Interviewer: The target is the molybdopterin synthase sulfur carrier subunit from Bursaphelenchus, or possibly one domain of it: MPVKVLLFGKAAELAGKKETFLEVHGEIRYETLLSNVFDSLPELNTIRENCVIAVDQKYGSTNEWFHIKDNTEIAIIPPLSGG

The starting binder is an antibody Fv: VH: EVQLQESGPSLVKPSQTLSLTCSVTGDSVTFRARSWIRKFPGNKLEYMGYIDVIGETYYHPSLKSRISITRDTSKNQYYLQLNSVTTEDTATYYCASGQTSVWGAGTTVTVSS VL: DIVLTQSPATLSVTPGDSVSLSCRASQSVGSDLHWYQQKSHESPRLLIKYATTLESGIPSRFSGSGSGTDFTLSINSVETEDFGMYFCQQLYDLPFTFGGGTKLEIK

Backbone model:
Amino acid sequence: MPVKVLLFGKAAELAGKKETFLEVHGEIRYETLLSNVFDSLPELNTIRENCVIAVDQKYGSTNEWFHIKDNTEIAIIPPLSGG
Amino acid sequence: EVQLQESGPSLVKPSQTLSLTCSVTGDSVTFRARSWIRKFPGNKLEYMGYIDVIGETYYHPSLKSRISITRDTSKNQYYLQLNSVTTEDTATYYCASGQTSVWGAGTTVTVSS
Amino acid sequence: DIVLTQSPATLSVTPGDSVSLSCRASQSVGSDLHWYQQKSHESPRLLIKYATTLESGIPSRFSGSGSGTDFTLSINSVETEDFGMYFCQQLYDLPFTFGGGTKLEIK
């Protein structure tokens, strides 16, 4: 039921773990998926404007549609830091 | 449609524990971060804290020593416990979901002898 | 904590007037700022999310602008149902603080 979410870099630091699970299923636009992630994990808000979500290892883009299933992997990829 | 409804006592004595329940309908309590917010007399709003979808909590630093937010997935509810209350905790308490886009109706709690 | 300062504290207008409400943050919050309306005996209602995006079901006379530290809620041609309290909230960094509010009242 829950969908695996991989957290990288600053996202993992903010969440305190490298992997979690979210209840996100069905047909969803990139922007809605992004919103659902931050509705679920408010601790990630400081990277919201600059992070990218990948679905099954493919970077998402504005207005793109995804079909989220039980075996889908979602990755939260924070902005590259200068450090 | 997601709906939130607060319940609990309207009067609590100083030094006691305030316990409130938020009943969630329209989704599972684990689908979104769930927060508590209070509004003091004089219209000041305070974000008290949340429980996220994986069960991790955040608490406002000024409340950290006496606040607890928990949930019960079988009842589709989440809870606020505020220990050692004083009259300064008199407020209307709201539960809220996500990035505070959905709010409960609110419940007014008076702390008085 | 990020402090949000709303001004003016009270704004007295006649229905049909256009108004602007200010929210200023003590540090940049990007566009992570929401606007709420709260009428007497009601819970807050989200009007504008992320500084500029009108929430579904909210009349188009409401609009939001700004980014960083300076934000504005605008109401074109105020209607009688618009009177009440207006709050801003930053959702950039915890705790997600609120402004002190602006009361919109009939002149």

Where do they meet?

Designer: Mainly along target residues N36 to E49, a partly helical stretch rich in acidic and polar side chains, with K17 and the strand around F21 and L22 alongside. All structures and outcomes here are computed predictions, untested by experiment. HC and LC mark the antibody's heavy and light chains, each numbered sequentially, and residues without a prefix belong to the target.

Interviewer: What does the first design, HC E56->D/HC Q99->N, do?

Designer: Predicted binding is reduced, so the start remains the running best. Both side chains get shorter. HC D56 in CDR-H2 keeps the salt bridge to K17. In CDR-H3, the glutamine hydrogen-bonded to N45 and the F38 backbone, whereas the asparagine retains only a backbone bond to D39. HC A33 also loses its backbone bond to D39. These losses seem to outweigh gains elsewhere.

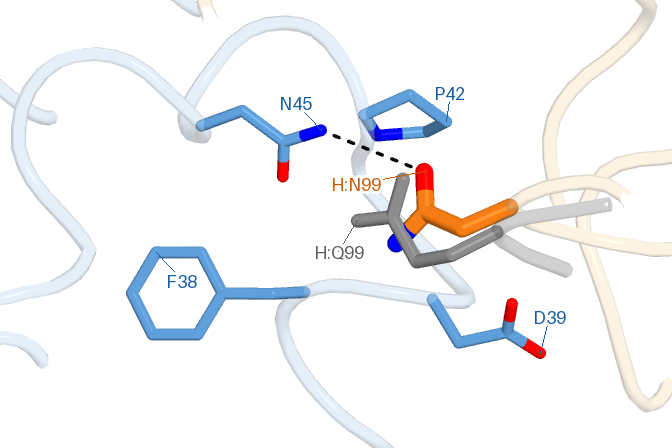
HC Q99->N beside F38, D39, P42 and N45, with the old side chain gray, the new one orange and target residues blue. The close-ups each come from a single predicted structure, whose polar contacts are dashed; the discussion ignores those that don't recur across predictions.

Interviewer: And HC I54->D/HC Q99->H?

Designer: That is predicted to be severely damaging, with no reliable pose to inspect. Aspartate replaces a hydrophobic CDR-H2 contact with K17, and a rigid ring replaces the flexible amide that reached F38 and N45. Either could be responsible.

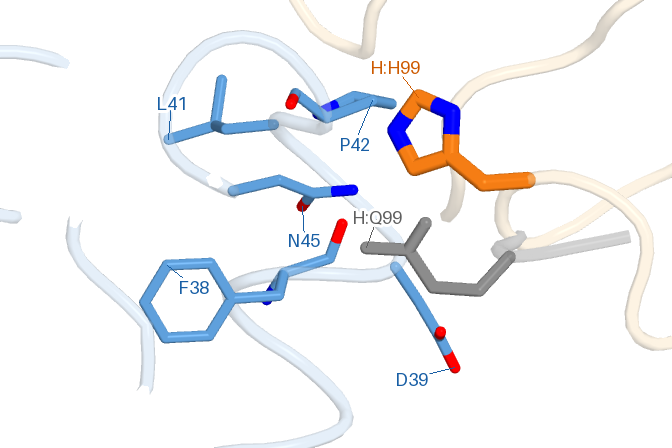
HC Q99->H laid onto the earlier design's pose, near F38, D39, P42 and N45.

Interviewer: What about HC D52->Q/HC V53->P, both in CDR-H2?

Designer: Computed binding goes up, making this the running best. The aspartate sat close to E43, acid against acid. Neutral glutamine hydrogen-bonds to both E43 and K17 while still resting on L41. Proline has no backbone NH, and the backbone bond to S40 disappears, but its ring keeps contact with L22 and S40. Relieving repulsion is a plausible reason for the gain, though proline may also steady the loop.

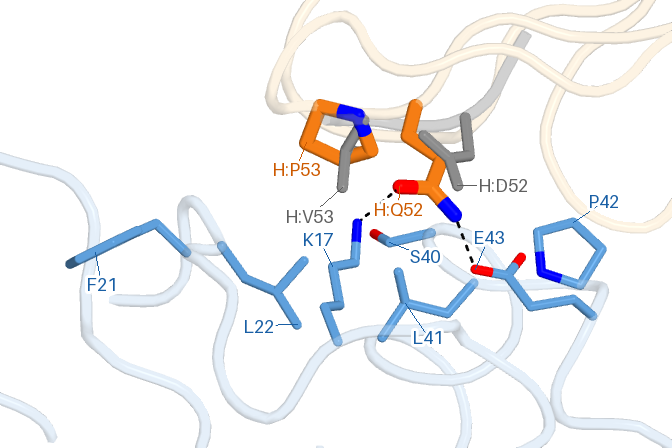
HC D52->Q/HC V53->P with K17, L22, S40, L41 and E43.

Interviewer: From there, how does HC I54->V/HC Q99->N fare?

Designer: Predicted binding is improved, and both substitutions carry forward. The smaller valine leaves K17 but stays against F21. This time HC N99 hydrogen-bonds to the F38 backbone, D39 and N45, where the glutamine had come to merely rest against D39. The same asparagine made no such network in the first design, so its fit appears to depend on the surrounding residues.

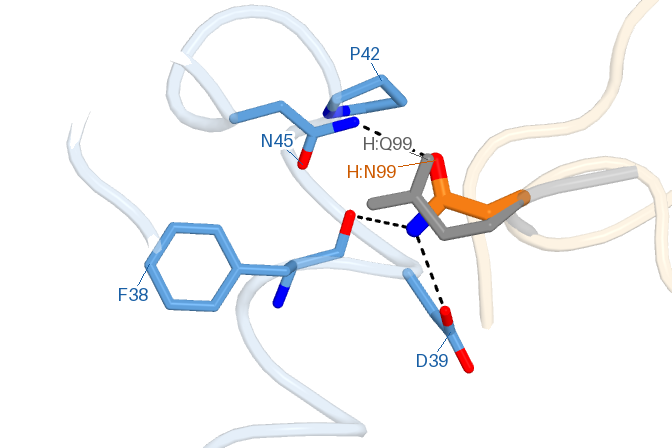
HC Q99->N among F38, D39, P42 and N45.

Interviewer: What happens with HC R32->K/LC F96->K?

Designer: Computed binding falls sharply, and the complex has no dependable pose. HC R32 in CDR-H1 hydrogen-bonded to N36 and lay against D39, and lysine keeps its charge without its flat, branched tip. LC F96 in CDR-L3 covered P42, a nonpolar surface that probably suits a ring better than a charge.

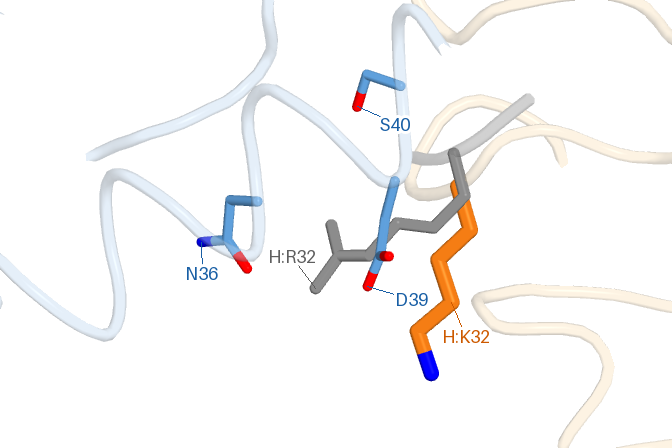
HC R32->K overlaid on the earlier design's pose, beside N36, D39 and S40.

Interviewer: And in CDR-L1, LC G30->N/LC D32->L?

Designer: The pair is predicted to be beneficial and becomes the running best. The aspartate formed a salt bridge with R48 but also sat near the like-charged E49. Leucine nestles against N45, R48 and E49, and LC Y50 gains a hydrogen bond to R48. LC N30 rests on E49, which glycine hardly reached. I infer that a salt bridge can be worth giving up when it brings repulsion with it.

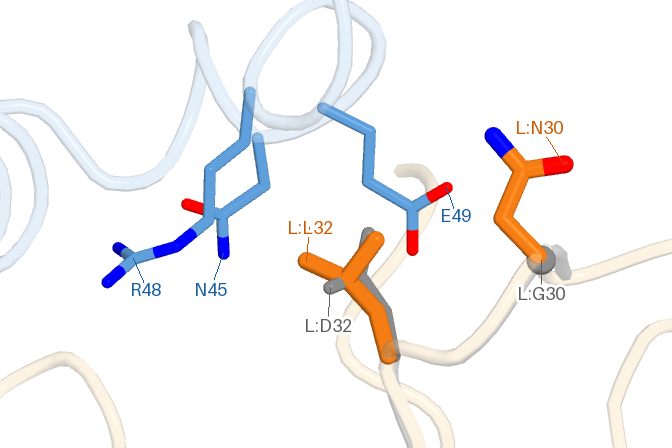
LC G30->N/LC D32->L next to N45, R48 and E49.

Interviewer: How about HC Q52->W/LC L91->H?

Designer: It is predicted to diminish binding greatly, and no trustworthy pose emerges. Tryptophan is much bulkier than glutamine and is unlikely to bridge K17 and E43. LC L91 bonded to N45 through its backbone, so histidine could act indirectly, by disturbing CDR-L3.

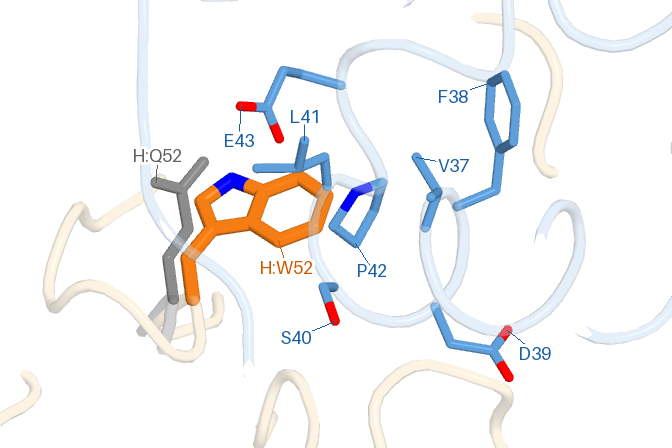
HC Q52->W placed on the earlier design's pose, near S40, L41, P42 and E43.

Interviewer: What does HC Q52->P/LC Y50->N give?

Designer: Predicted binding is heavily reduced, again without a credible pose. Proline cannot supply the glutamine's hydrogen bonds, and it would sit beside another proline. In CDR-L2, asparagine removes the ring that lay against R48 and the hydroxyl that could bond to it. Their separate costs are unknown.

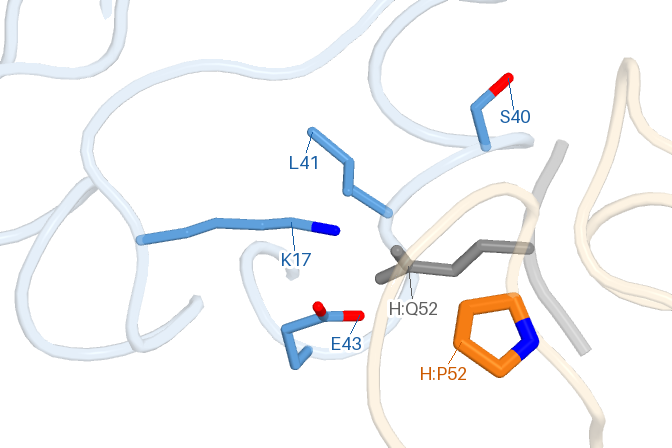
HC Q52->P with K17, S40, L41 and E43.

Interviewer: And LC D93->T/LC F96->Y, in CDR-L3?

Designer: This design is predicted to be strongly deleterious. Threonine only grazes T46, as the aspartate did. Tyrosine stays on P42 and even adds hydrogen bonds to N45 and the P42 backbone, while LC L32 slips off R48. The contacts do not explain so large a drop.

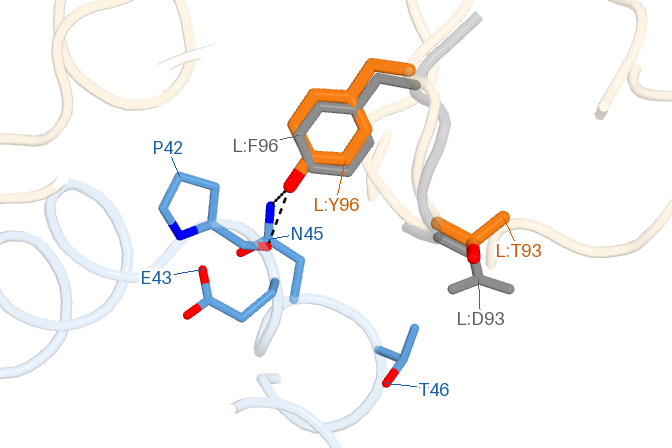
LC D93->T/LC F96->Y beside P42, E43, N45 and T46.

Interviewer: What comes of HC E56->D/LC Y92->H?

Designer: They are predicted to boost binding, giving a new running best. HC D56 holds the K17 salt bridge with a shorter arm. Histidine preserves the tyrosine's backbone bonds and packing with T46, and neighboring LC D93 gains a hydrogen bond to T46, though LC L32 leaves E49. The new bond may help, but neither substitution can take sole credit.

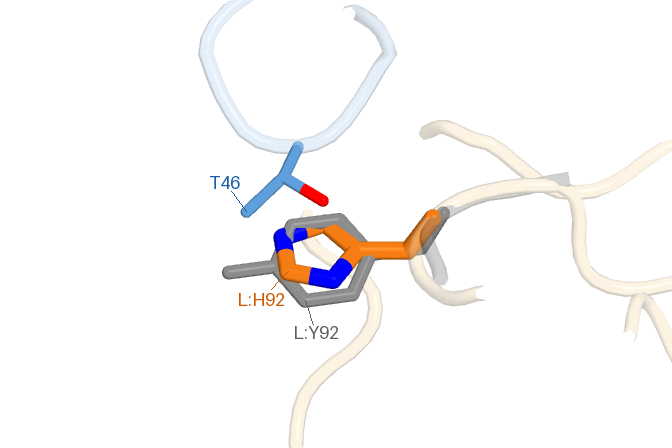
LC Y92->H against T46.

Interviewer: What about HC A33->S/HC N99->R?

Designer: Computed binding drops steeply, leaving the pose uncertain. HC A33 fitted against S40 and P42, where serine adds polarity. Arginine might seem a natural partner for D39, but it is probably too long to reproduce the asparagine's close bonds to F38, D39 and N45.

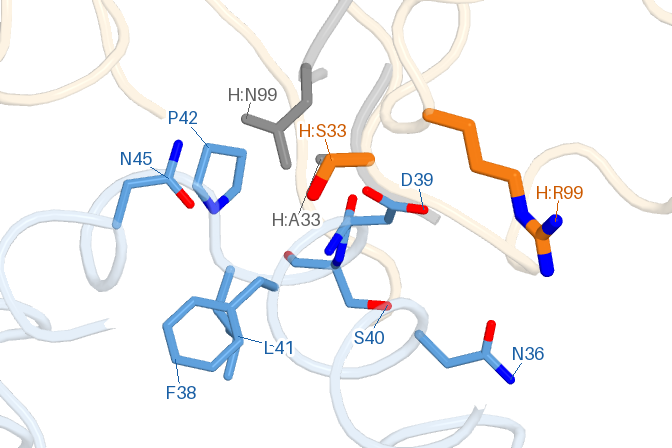
HC A33->S/HC N99->R superimposed on the earlier design's pose, near F38, D39, S40, P42 and N45.

Interviewer: And HC R32->N/HC G98->R?

Designer: That is predicted to be highly damaging, and the pose shifts. HC N32 gives up N36 and D39 and merely brushes the target's E49 and N50. The CDR-H3 glycine scarcely reached P42, whereas arginine forms a salt bridge with E31 and bonds to the R48 backbone. These contacts belong to a displaced arrangement, in which HC Q52 leaves L41 and LC N30 leaves E49.

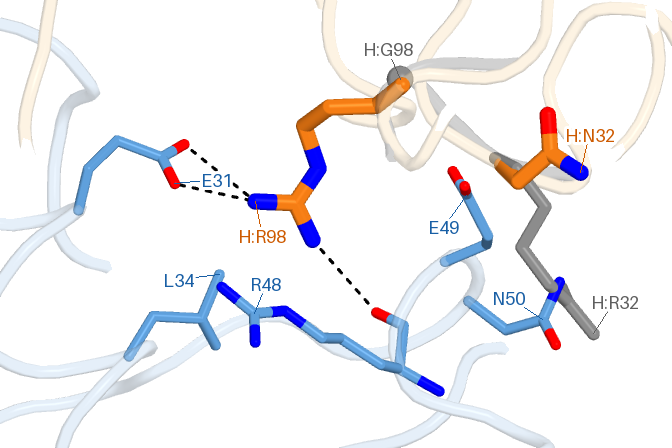
HC R32->N/HC G98->R with the old binder laid onto the new pose, near the target's E31, R48, E49 and N50.

Interviewer: HC P53->V/LC H92->Y restores two starting residues. What follows?

Designer: Computed binding goes down, so the running best stands. Valine touches S40 but misses L22, and HC Q52 loses K17 and L41, suggesting that proline helps position its neighbor. Tyrosine contacts T46 just as histidine did, yet the bond from LC D93 to T46 vanishes. Both reversions may contribute.

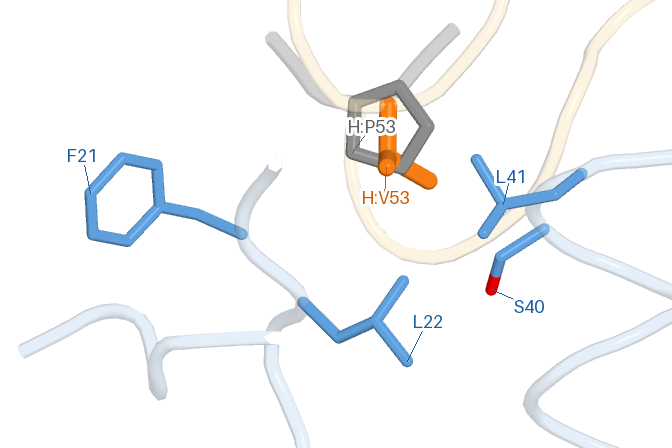
HC P53->V with F21, L22, S40 and L41.

Interviewer: How does LC L32->P/LC L94->Y do?

Designer: Predicted binding is much reduced. Proline keeps N45 but no longer reaches R48. The leucine at LC 94 leaned on E43, while tyrosine finds no stable contact, and LC H92 loses a backbone bond to T46. New contacts from HC Y58 and LC N30 apparently fail to compensate.

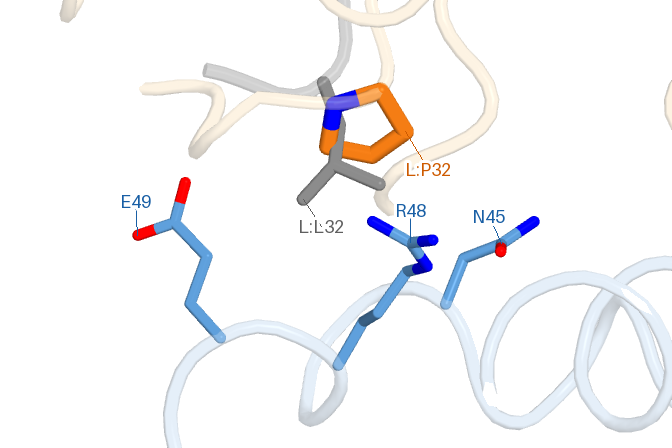
LC L32->P near N45, R48 and E49.

Interviewer: And HC T30->E/HC A33->L, in CDR-H1?

Designer: The pair is predicted to be very deleterious. Threonine only skimmed E23, and glutamate, which shares that residue's charge, has no lasting contact. Leucine still touches S40 and P42 but loses the backbone bond to D39. HC F31 loses its bond to S40, and HC R32 its hold on N36 and D39. The extra bulk may push the loop away.

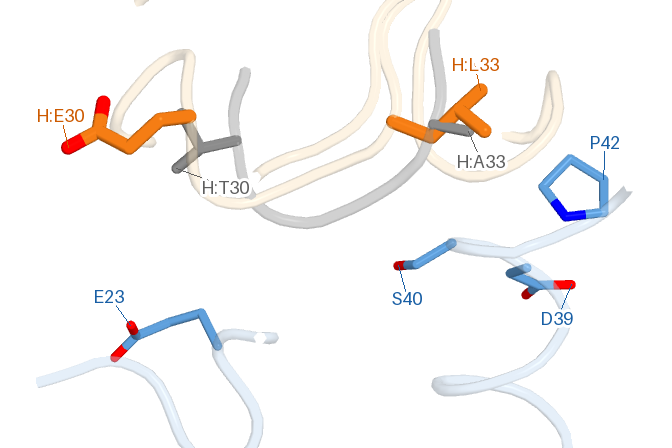
HC T30->E/HC A33->L with E23, D39, S40 and P42.

Interviewer: What about HC F31->Y/LC N30->S?

Designer: Predicted binding is essentially unchanged, so the running best is kept. Tyrosine lies on E23 as phenylalanine did, though the backbone bond to S40 goes. Serine trades packing on E49 for a hydrogen bond to it. Both may be tolerated, or their effects may cancel.

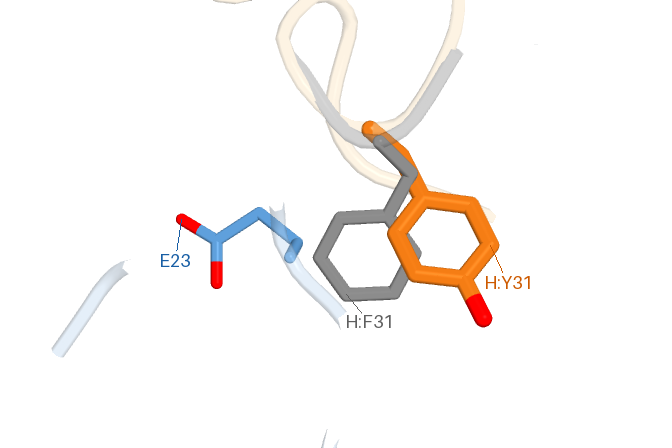
HC F31->Y beside E23.

Interviewer: Which design is best overall?

Designer: The one carrying HC D52->Q/HC V53->P/HC I54->V/HC E56->D/HC Q99->N/LC G30->N/LC D32->L/LC Y92->H. Its modelled interface is confident, and predicted binding is greatly improved over the start.

Its sequence is: VH: EVQLQESGPSLVKPSQTLSLTCSVTGDSVTFRARSWIRKFPGNKLEYMGYIQPVGDTYYHPSLKSRISITRDTSKNQYYLQLNSVTTEDTATYYCASGNTSVWGAGTTVTVSS VL: DIVLTQSPATLSVTPGDSVSLSCRASQSVNSLLHWYQQKSHESPRLLIKYATTLESGIPSRFSGSGSGTDFTLSINSVETEDFGMYFCQQLHDLPFTFGGGTKLEIK

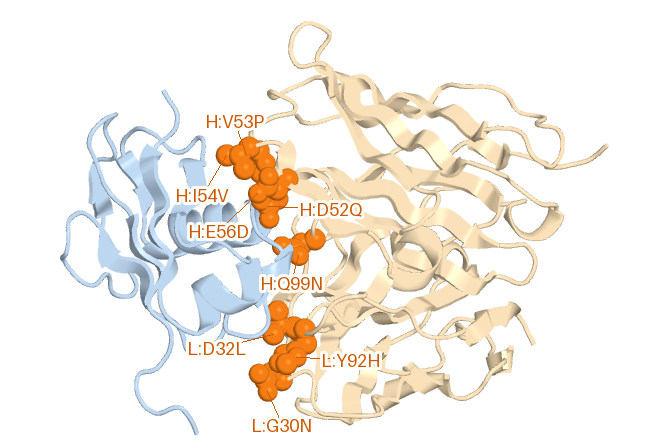
The whole final complex, with the target pale blue, the binder pale orange and side chains that differ from the start as orange spheres.

Interviewer: So what does this target want from a binder?

Designer: Substitutions came in pairs, so individual preferences are inferred. The predictions favor neutral residues where the target places opposite charges together: glutamine at HC 52 between K17 and E43, and leucine at LC 32 by R48 and E49. They favor compact nonpolar residues at HC 53 and HC 54 against L22 and F21, and an acid at HC 56 for K17.

Around the central stretch, they favor arginine at HC 32 for N36 and D39, alanine at HC 33, a small amide at HC 99 for F38, D39 and N45, and phenylalanine at LC 96 over P42. LC Y50 holds R48, while LC H92 and LC D93 hold T46.

The predictions argue against bulky residues at HC 33, HC 52, HC 98 and HC 99, proline at HC 52 or LC 32, and acids close to the target's own. An added salt bridge or hydrogen bond appears to offer little if it disturbs the existing fit.